Biochemist: The target is a bacterial RNA-binding S4 domain-containing protein: MRQTETRECWVDALPVTLQQFLKLADIVSSGGEAKWRIGEGEVRVNGAVELRRSRKLQAGDQVAVDGIAHVLLVSIGAAPEGVEDEPLDD

The starting nanobody, numbered sequentially, is: QVQLQESGGGLVQAGGSLRLSCAASGGYSRLKSMAWFRQAPGKAREFAAGIIIALGNTDYEDSVKGRFTISRDNAKNTMYLQMNSLKPEDTAVYYCAASRIALLGLRFDESRVDYWGKGTQVTVSS

Co-folded model of the target and the binder:
């Protein structure tokens, strides 16, 4: 167990597609990379391989790539205080 | 600490153009959305243009659509506002704003902003 298990990705609204999520969570740098990795079966949603890059995610869905899970969270108010993806050290 | 530094403001004649820059330091990778707000003399600060950093999606206040273009250069941790066909009513202090949330609702309000720049004055003379 050498990788971070879960990371948070905050948005203020839905829908968010799987392709958009991979970009928002910094898993990929482009839509082309997202398309390729999804099409190769490298991406799981809630434990199952997902091949549809246009799949609409729901709040609380977990997207896993390379053994790292990322959870989609929806904020309806001000940005969450004291909640960050990582410590301040890079 | 994330710090935002605006530049590119100044005096320009009506019909002219300016390009504003906002350089982010101290944690650009944590930012998901950025925007320009502006405050005209005697008025409330209002959203002008916004961008979702990773997606490139943009939104604009109606009075600037077609004249202003927001963009970013992630390698330089910098957001830009290209302002064309400037009018005297565009005179304002322009503020760079950033959020740790991807604001997909397409309109930022001040309650969603985590970090503010100091502002840069834009003055458009007739």
């Amino acid at each position: 167990m050498r990788q971070t298990e879960t990371r948070e990705c905050w948005v203020d609204a839905l829908p968010v597609t799987l392709q958009q999520f991979l970009k928002l969570a910094d898993i990929v740098s482009s839509g082309g990379e997202a398309k390729w990795r999804i099409g190769e079966g490298e991406v799981r949603v809630n434990g199952a391989v997902e091949l549809r890059r246009s799949r609409k995610l729901q709040a609380g869905d977990q997207v896993a790539v390379d053994g790292i899970a990322h959870v989609l969270l929806v904020s309806i108010g001000a940005a969450p205080e004291g909640v960050e993806d990582e410590p301040l050290d890079d | 600490q994330v710090q935002l530094q605006e530049s590119g403001g100044g005096l320009v004649q009506a019909g002219g153009s300016l390009r504003l820059s906002c350089a982010a330091s101290g944690g650009y990778s944590r930012l998901k959305s950025m925007a320009w707000f502006r405050q005209a003399p005697g008025k409330a600060r209002e959203f002008a243009a916004g961008i979702i950093i990773a997606l490139g999606n943009t939104d604009y206040e109606d009075s600037v659509k077609g004249r202003f273009t927001i963009s970013r250069d992630n390698a330089k941790n910098t957001m830009y506002l290209q302002m064309n066909s400037l009018k005297p009513e565009d005179t304002a202090v322009y503020y760079c704003a950033a959020s740790r949330i991807a604001l997909l609702g397409l309109r930022f309000d001040e309650s969603r902003v985590d970090y503010w720049g100091k502002g840069t004055q834009v003055t458009v003379s007739s």

Structural biologist: All structures and outcomes here are computed, and none has been measured.

Biochemist: In the binder's CDR2, Ala54 packs on target Leu24, and Leu55 on Gln20, Lys23 and Leu24. Does A54S+L55M compromise binding relative to the start?

Structural biologist: Yes, severely, in the prediction. No reliable pose emerges. Polar serine or flexible methionine may fit this helical patch poorly.

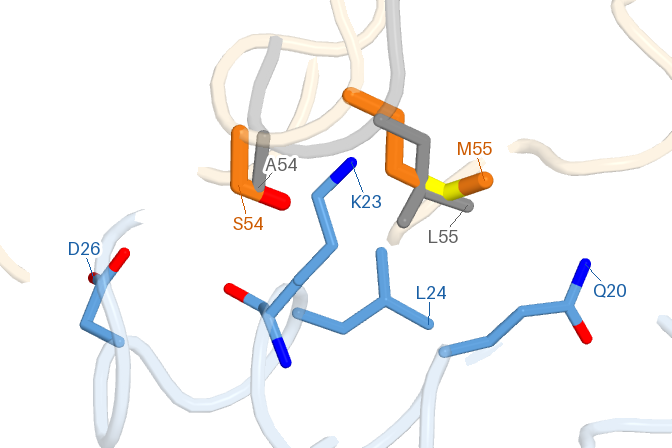
A54S+L55M near target Gln20, Lys23 and Leu24, with old side chains gray, new ones orange and target residues blue. Only one of the repeated predictions is pictured each time, with dashes for its possible hydrogen bonds; some don't hold up in repeat predictions, and the text doesn't count them.

Biochemist: In CDR3, Ser111 grazes target Ala78 and Ala79, while Arg112 hydrogen-bonds to Ser75 and Gly77 and packs on Ile76 and Gly77. Would S111D+R112P disrupt binding?

Structural biologist: Yes, predicted binding is badly disrupted, with no dependable pose. Proline cannot donate arginine's hydrogen bonds and may distort the loop, though aspartate could contribute.

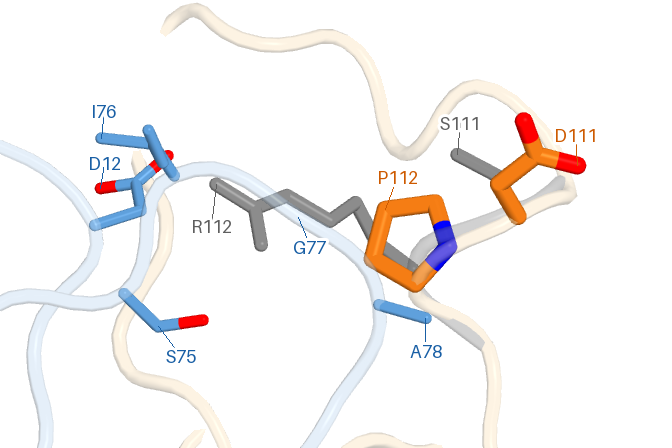
S111D+R112P laid onto the earlier pose, near target Ser75, Ile76 and Gly77.

Biochemist: Binder Ile101 packs on target Trp10, Val11, Asp12 and Ala79, which binder Asp114 brushes. How would you categorise I101L+D114S?

Structural biologist: Affinity-reducing, as modelled. Ser114 still brushes Ala79. Leu101 keeps Trp10 and Ala79 but trades Val11 and Asp12 for Ser75, so branching close to the backbone may fit better here.

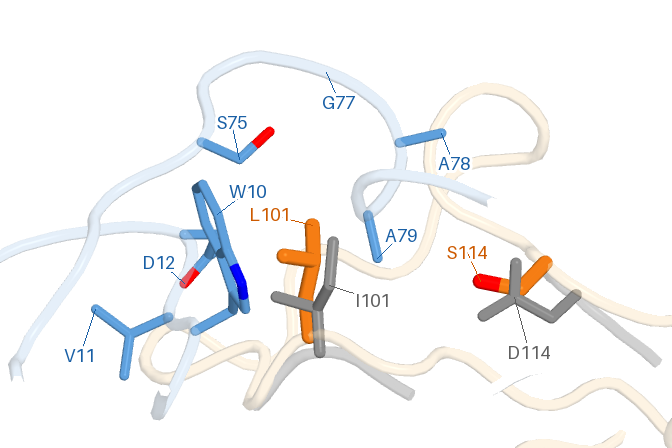
I101L+D114S near target Trp10, Val11, Asp12 and Ala79.

Biochemist: Binder Gly105 hydrogen-bonds through its backbone to target Asp12, and Phe108 has no steady contact. What's the likely effect of G105N+F108Y?

Structural biologist: A predicted gain, making this the baseline. Asn105 keeps the backbone bond and adds packing and a side-chain hydrogen bond to Asp12, a plausible cause. Tyr108 makes no lasting contact but could help indirectly.

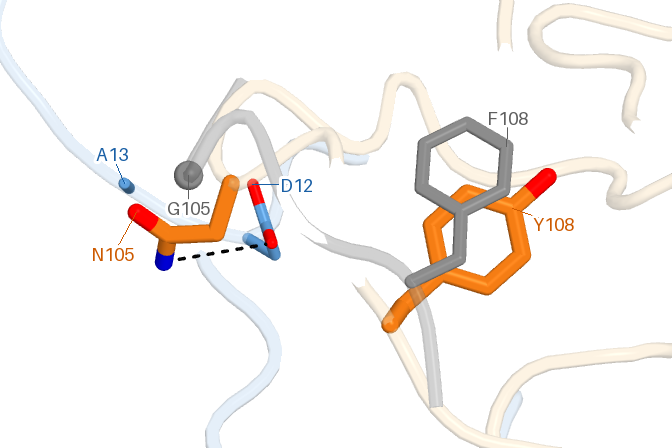
G105N+F108Y near target Asp12 and Ala13.

Biochemist: Binder Leu103 and Asn105 both touch target Asp12, and Arg112 holds Ser75 and Gly77. Does L103F+N105D+R112K compromise binding relative to the baseline?

Structural biologist: Yes, the predictions say so. Phe103 still packs on Asp12, but Asp105 puts a like charge beside it, and the shorter Lys112 loses arginine's contacts. Repulsion and lost hydrogen bonds probably both count.

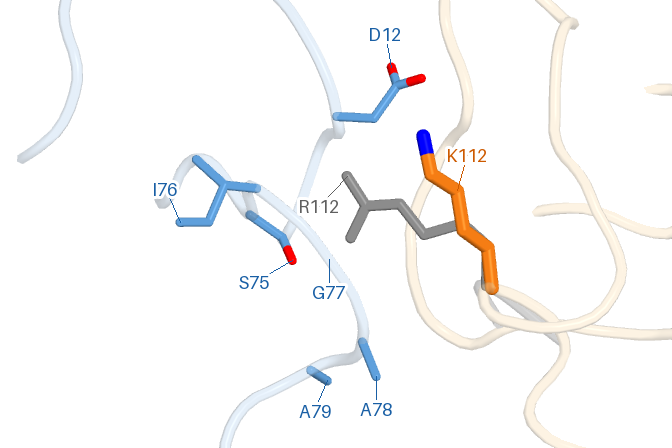
R112K near target Ser75, Ile76 and Gly77.

Biochemist: Binder Ser99 has no steady contact, while Asn105 bonds to target Asp12. Would S99I+N105S disrupt binding?

Structural biologist: No, it enhances predicted binding and becomes the baseline. Ser105 keeps both hydrogen bonds, and Ile99 stays off the target. Binder Arg112 swaps its Ser75 bonds for a salt bridge with Asp12, while binder Lys32 loses its bridge to target Asp26. These mixed changes don't clearly explain the gain.

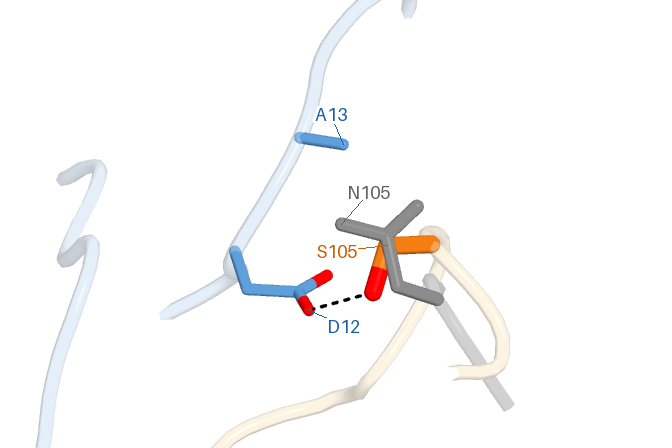
N105S near target Asp12 and Ala13.

Biochemist: Binder Arg100 now bonds to target Pro80's backbone, Ile101 packs on Trp10 through Asp12 and Ala79, and Leu106 has no stable contact. Which category fits R100H+I101T+L106G?

Structural biologist: Affinity-enhancing in the model, so we carry it forward. The pose shifts: His100 grazes Trp10, Thr101 keeps Trp10 through Asp12, and Gly106 remains uninvolved. Lys32 regains Asp26, and Arg112 returns from Asp12 to Ser75. Smaller side chains may let the loop settle better, but no substitution can be singled out.

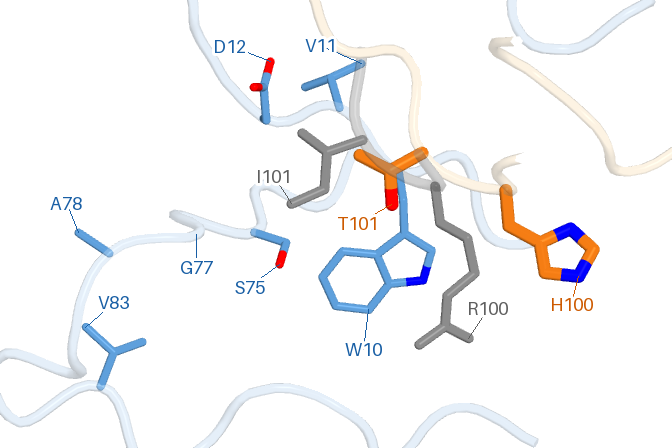
R100H+I101T near target Trp10, Val11 and Asp12.

Biochemist: Binder Ser29, in CDR1, skims target Asp26. Ala102 pairs backbones with target Trp10 and Asp12 and packs on Val11, while Leu103 rests on Asp12. What should S29R+A102D+L103Y do?

Structural biologist: Likely a large loss, with no credible pose computed. I suspect Asp102, which would press a charge against hydrophobic Val11, close to acidic Asp12.

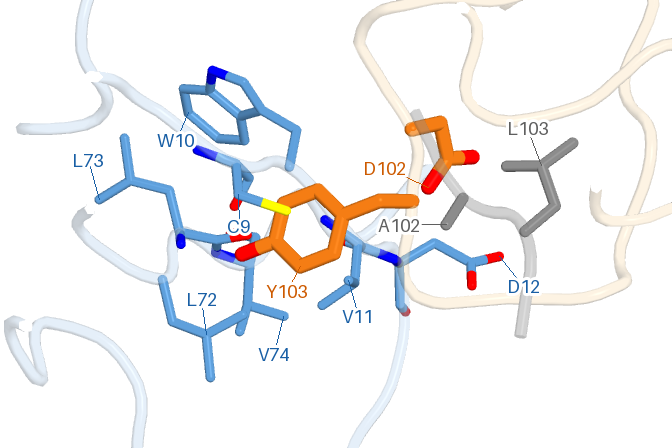
A102D+L103Y laid onto the earlier pose, near target Trp10, Val11 and Asp12.

Biochemist: Binder Leu55 sits on the target helix, while Leu104 packs on Val11 and Ala13 and bonds through its backbone to Asp12. Does L55Y+L104M compromise binding?

Structural biologist: Yes, heavily, by prediction. No pose can be trusted. Two hydrophobic contacts change shape together, and either could be responsible.

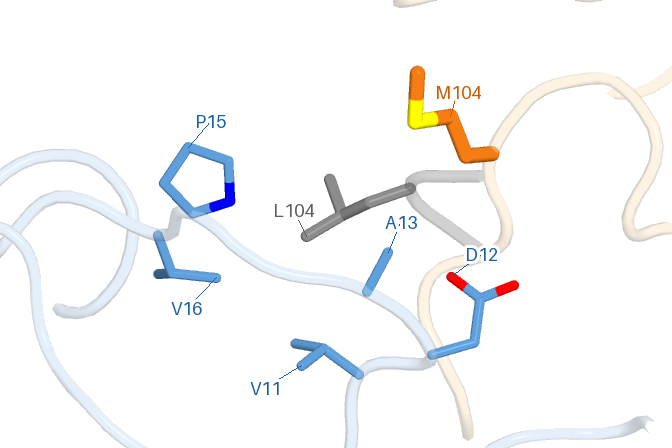
L104M laid onto the earlier pose, near target Val11, Asp12 and Ala13.

Biochemist: Would L55A+L104Y, replacing those same leucines, disrupt binding?

Structural biologist: Yes, modelled binding drops sharply, and the pose is uncertain. Alanine probably covers too little of the helix, while tyrosine may crowd target Val11 and Ala13.

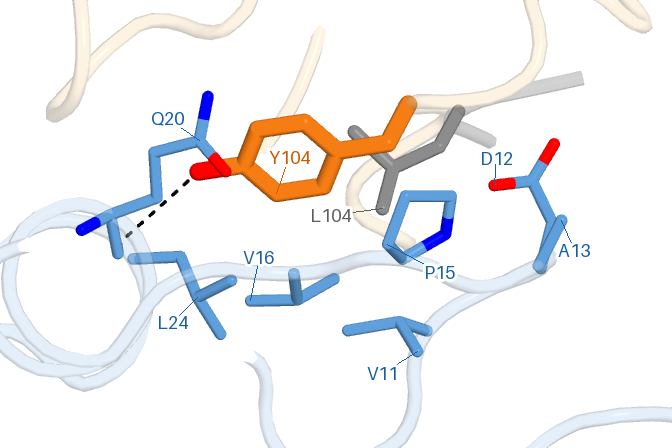
L104Y near target Val11, Ala13 and Pro15.

Biochemist: Binder Thr101 packs on target Trp10 through Asp12, while Gly106 and Tyr108 lack steady contacts. How does the reversion T101I+G106L+Y108F classify?

Structural biologist: As affinity-reducing in the prediction. Ile101 touches the same residues and the other two stay clear, but binder Lys32 loses Asp26 and Arg112 loses its bond to Ser75's backbone. The effect may travel through loop shape.

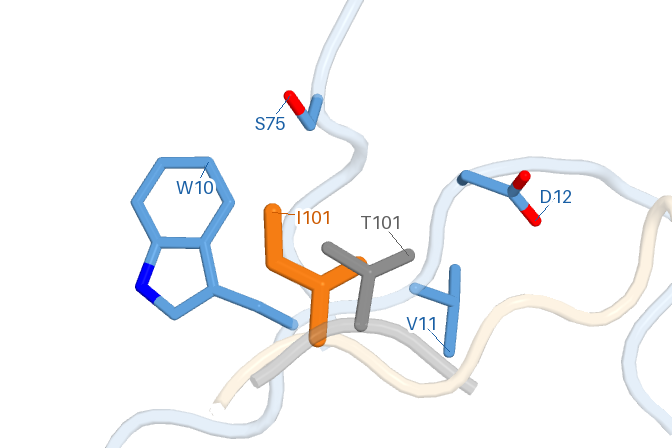
T101I near target Trp10, Val11 and Asp12.

Biochemist: Binder Leu55 covers target Gln20, Lys23 and Leu24, and Ser105 bonds twice to Asp12. What's the likely effect of L55Y+S105K?

Structural biologist: A large predicted loss, without a convincing pose. Lysine complements Asp12's charge but may be too long for this close contact. Tyr55, shared with another large loss, is also suspect.

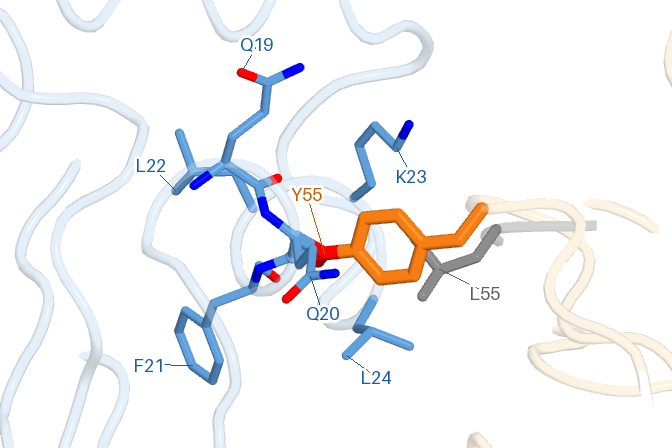
L55Y near target Gln20, Lys23 and Leu24.

Biochemist: Binder Leu55 meets the target helix, Ala102 lies against Val11, and Leu103 against Asp12. Does L55F+A102V+L103F compromise binding?

Structural biologist: Yes, greatly, as computed. No reliable pose remains. Phe103 kept its contact earlier, which points toward Phe55 or Val102. Even valine may obstruct the backbone pairing.

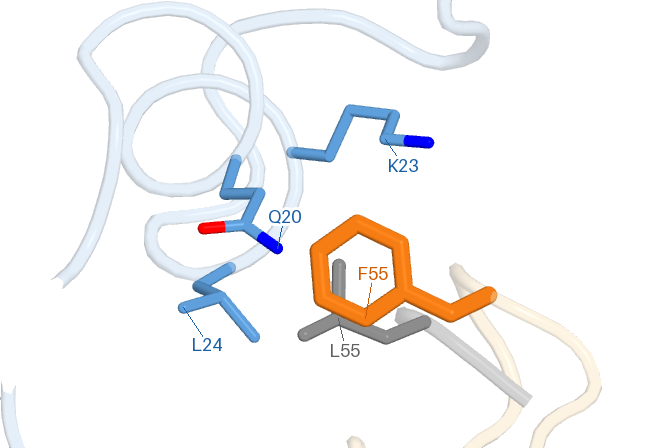
L55F near target Gln20, Lys23 and Leu24.

Biochemist: Binder Lys32 bonds to target Leu24's backbone and bridges to Asp26, Leu55 lies on the helix, and Leu104 on Val11 and Ala13. Would K32R+L55F+L104I disrupt binding?

Structural biologist: Yes, predicted binding falls, though a pose survives. Phe55 and Ile104 keep their contacts. Arg32 holds Leu24 but loses the salt bridge, a possible cause. Since Phe55 can be accommodated, Val102 looks more suspect in the previous step.

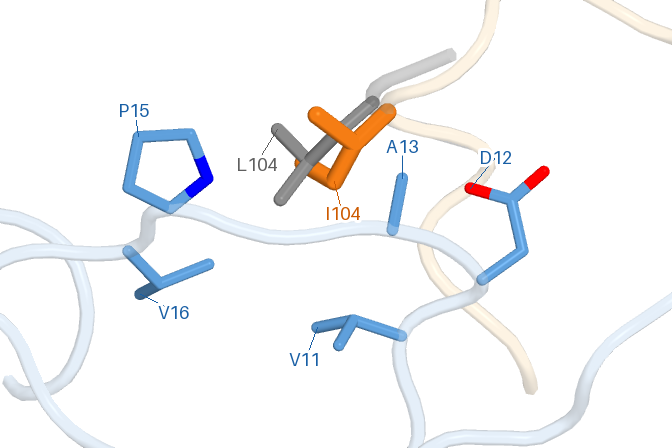
L104I near target Val11, Asp12 and Ala13.

Biochemist: Binder Ala102 pairs with the target backbone beside Val11, and Leu103 packs on Asp12. How would you categorise A102W+L103Y?

Structural biologist: Strongly affinity-reducing by prediction, with no dependable pose. Tryptophan probably cannot fit where backbones approach so closely, though Tyr103 may share the blame.

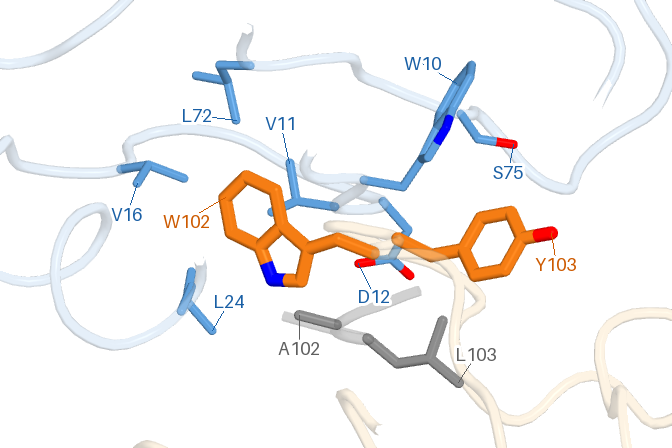
A102W+L103Y laid onto the earlier pose, near target Trp10, Val11 and Asp12.

Biochemist: Binder Leu103 touches target Asp12, and Leu104 touches Val11 and Ala13. What do you expect from L103E+L104I?

Structural biologist: Likely a steep loss, with no credible modelled pose. Ile104 preserved its contacts before, so repulsion between Glu103 and Asp12 is the likelier explanation.

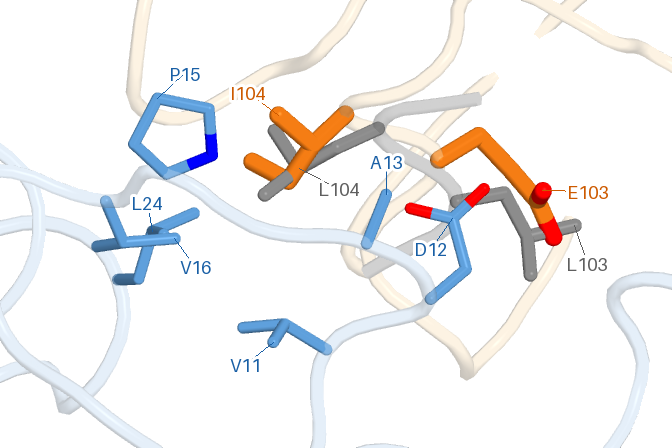
L103E+L104I near target Val11, Asp12 and Ala13.

Biochemist: Binder Arg30 has no steady contact in the baseline, while Leu55 spans target Gln20, Lys23 and Leu24. Does R30H+L55V compromise binding?

Structural biologist: Yes, by a wide predicted margin. His30 stays unengaged, Val55 misses Gln20, and binder Arg112 leaves its Ser75 bonds for Asp12. Valine seems too short to span the patch.

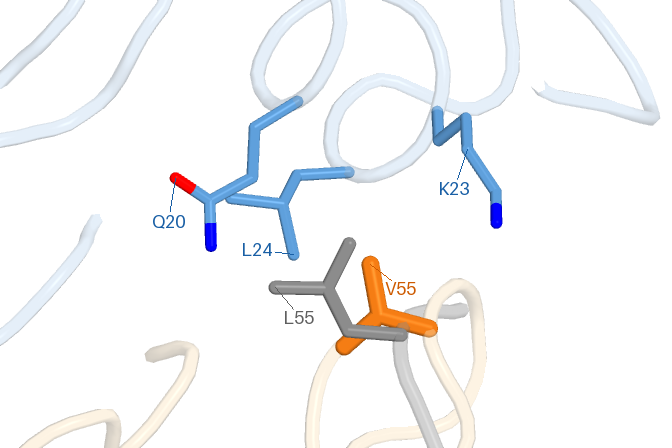
L55V near target Gln20, Lys23 and Leu24.

Biochemist: Binder Ser29 brushes target Asp26, and Thr101 packs on Trp10, Val11 and Asp12. Would S29Y+T101D disrupt binding?

Structural biologist: Yes, severely, in the model. Tyr29 finds no stable partner. Asp101 keeps Trp10 and bonds to Ser75 but loses Val11 and Asp12, perhaps through charge repulsion. Binder Arg112 gains an Asp12 salt bridge and loses its bond to Ser75's backbone.

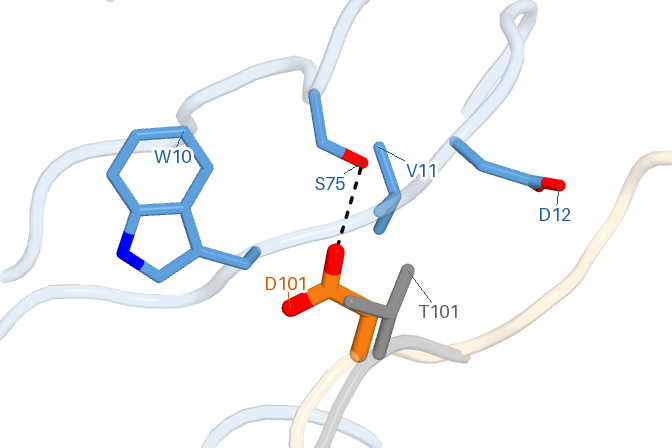
T101D near target Trp10, Val11, Asp12 and Ser75.

Biochemist: Which design comes out best overall?

Structural biologist: The one carrying S99I+R100H+I101T+G105S+L106G+F108Y, all in CDR3. It has a confidently modelled interface and is predicted to bind far better than the start: QVQLQESGGGLVQAGGSLRLSCAASGGYSRLKSMAWFRQAPGKAREFAAGIIIALGNTDYEDSVKGRFTISRDNAKNTMYLQMNSLKPEDTAVYYCAAIHTALLSGRYDESRVDYWGKGTQVTVSS

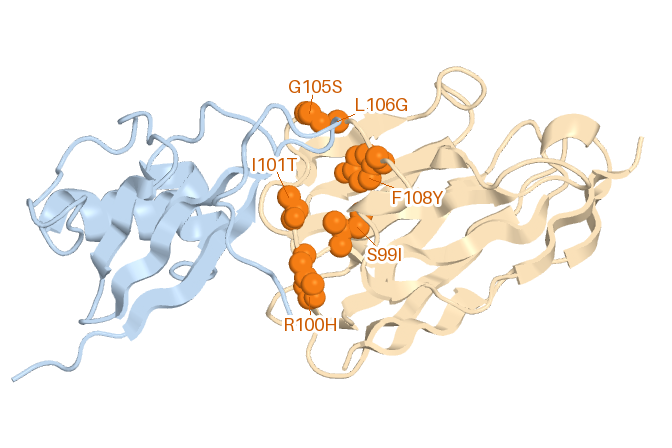
The final complex, with target pale blue, binder pale orange and side chains differing from the start as orange spheres.

Biochemist: What does this target want from a binder?

Structural biologist: The predictions favor CDR3 lying closely along target Trp10 through Ala13. That means compact, uncharged threonine at binder position 101, alanine at 102 for backbone pairing, leucines at 103 and 104 for packing, and a small hydrogen-bond donor at 105 for Asp12. Binder Ala54 and Leu55 supply nonpolar cover for the target helix, Lys32 reaches Leu24 and Asp26, and Arg112 hydrogen-bonds to Ser75.

They disfavor acidic side chains near target Asp12, anything larger at binder position 102, and replacing Leu55 or Arg112. Every step combines substitutions, so these individual preferences remain inferences.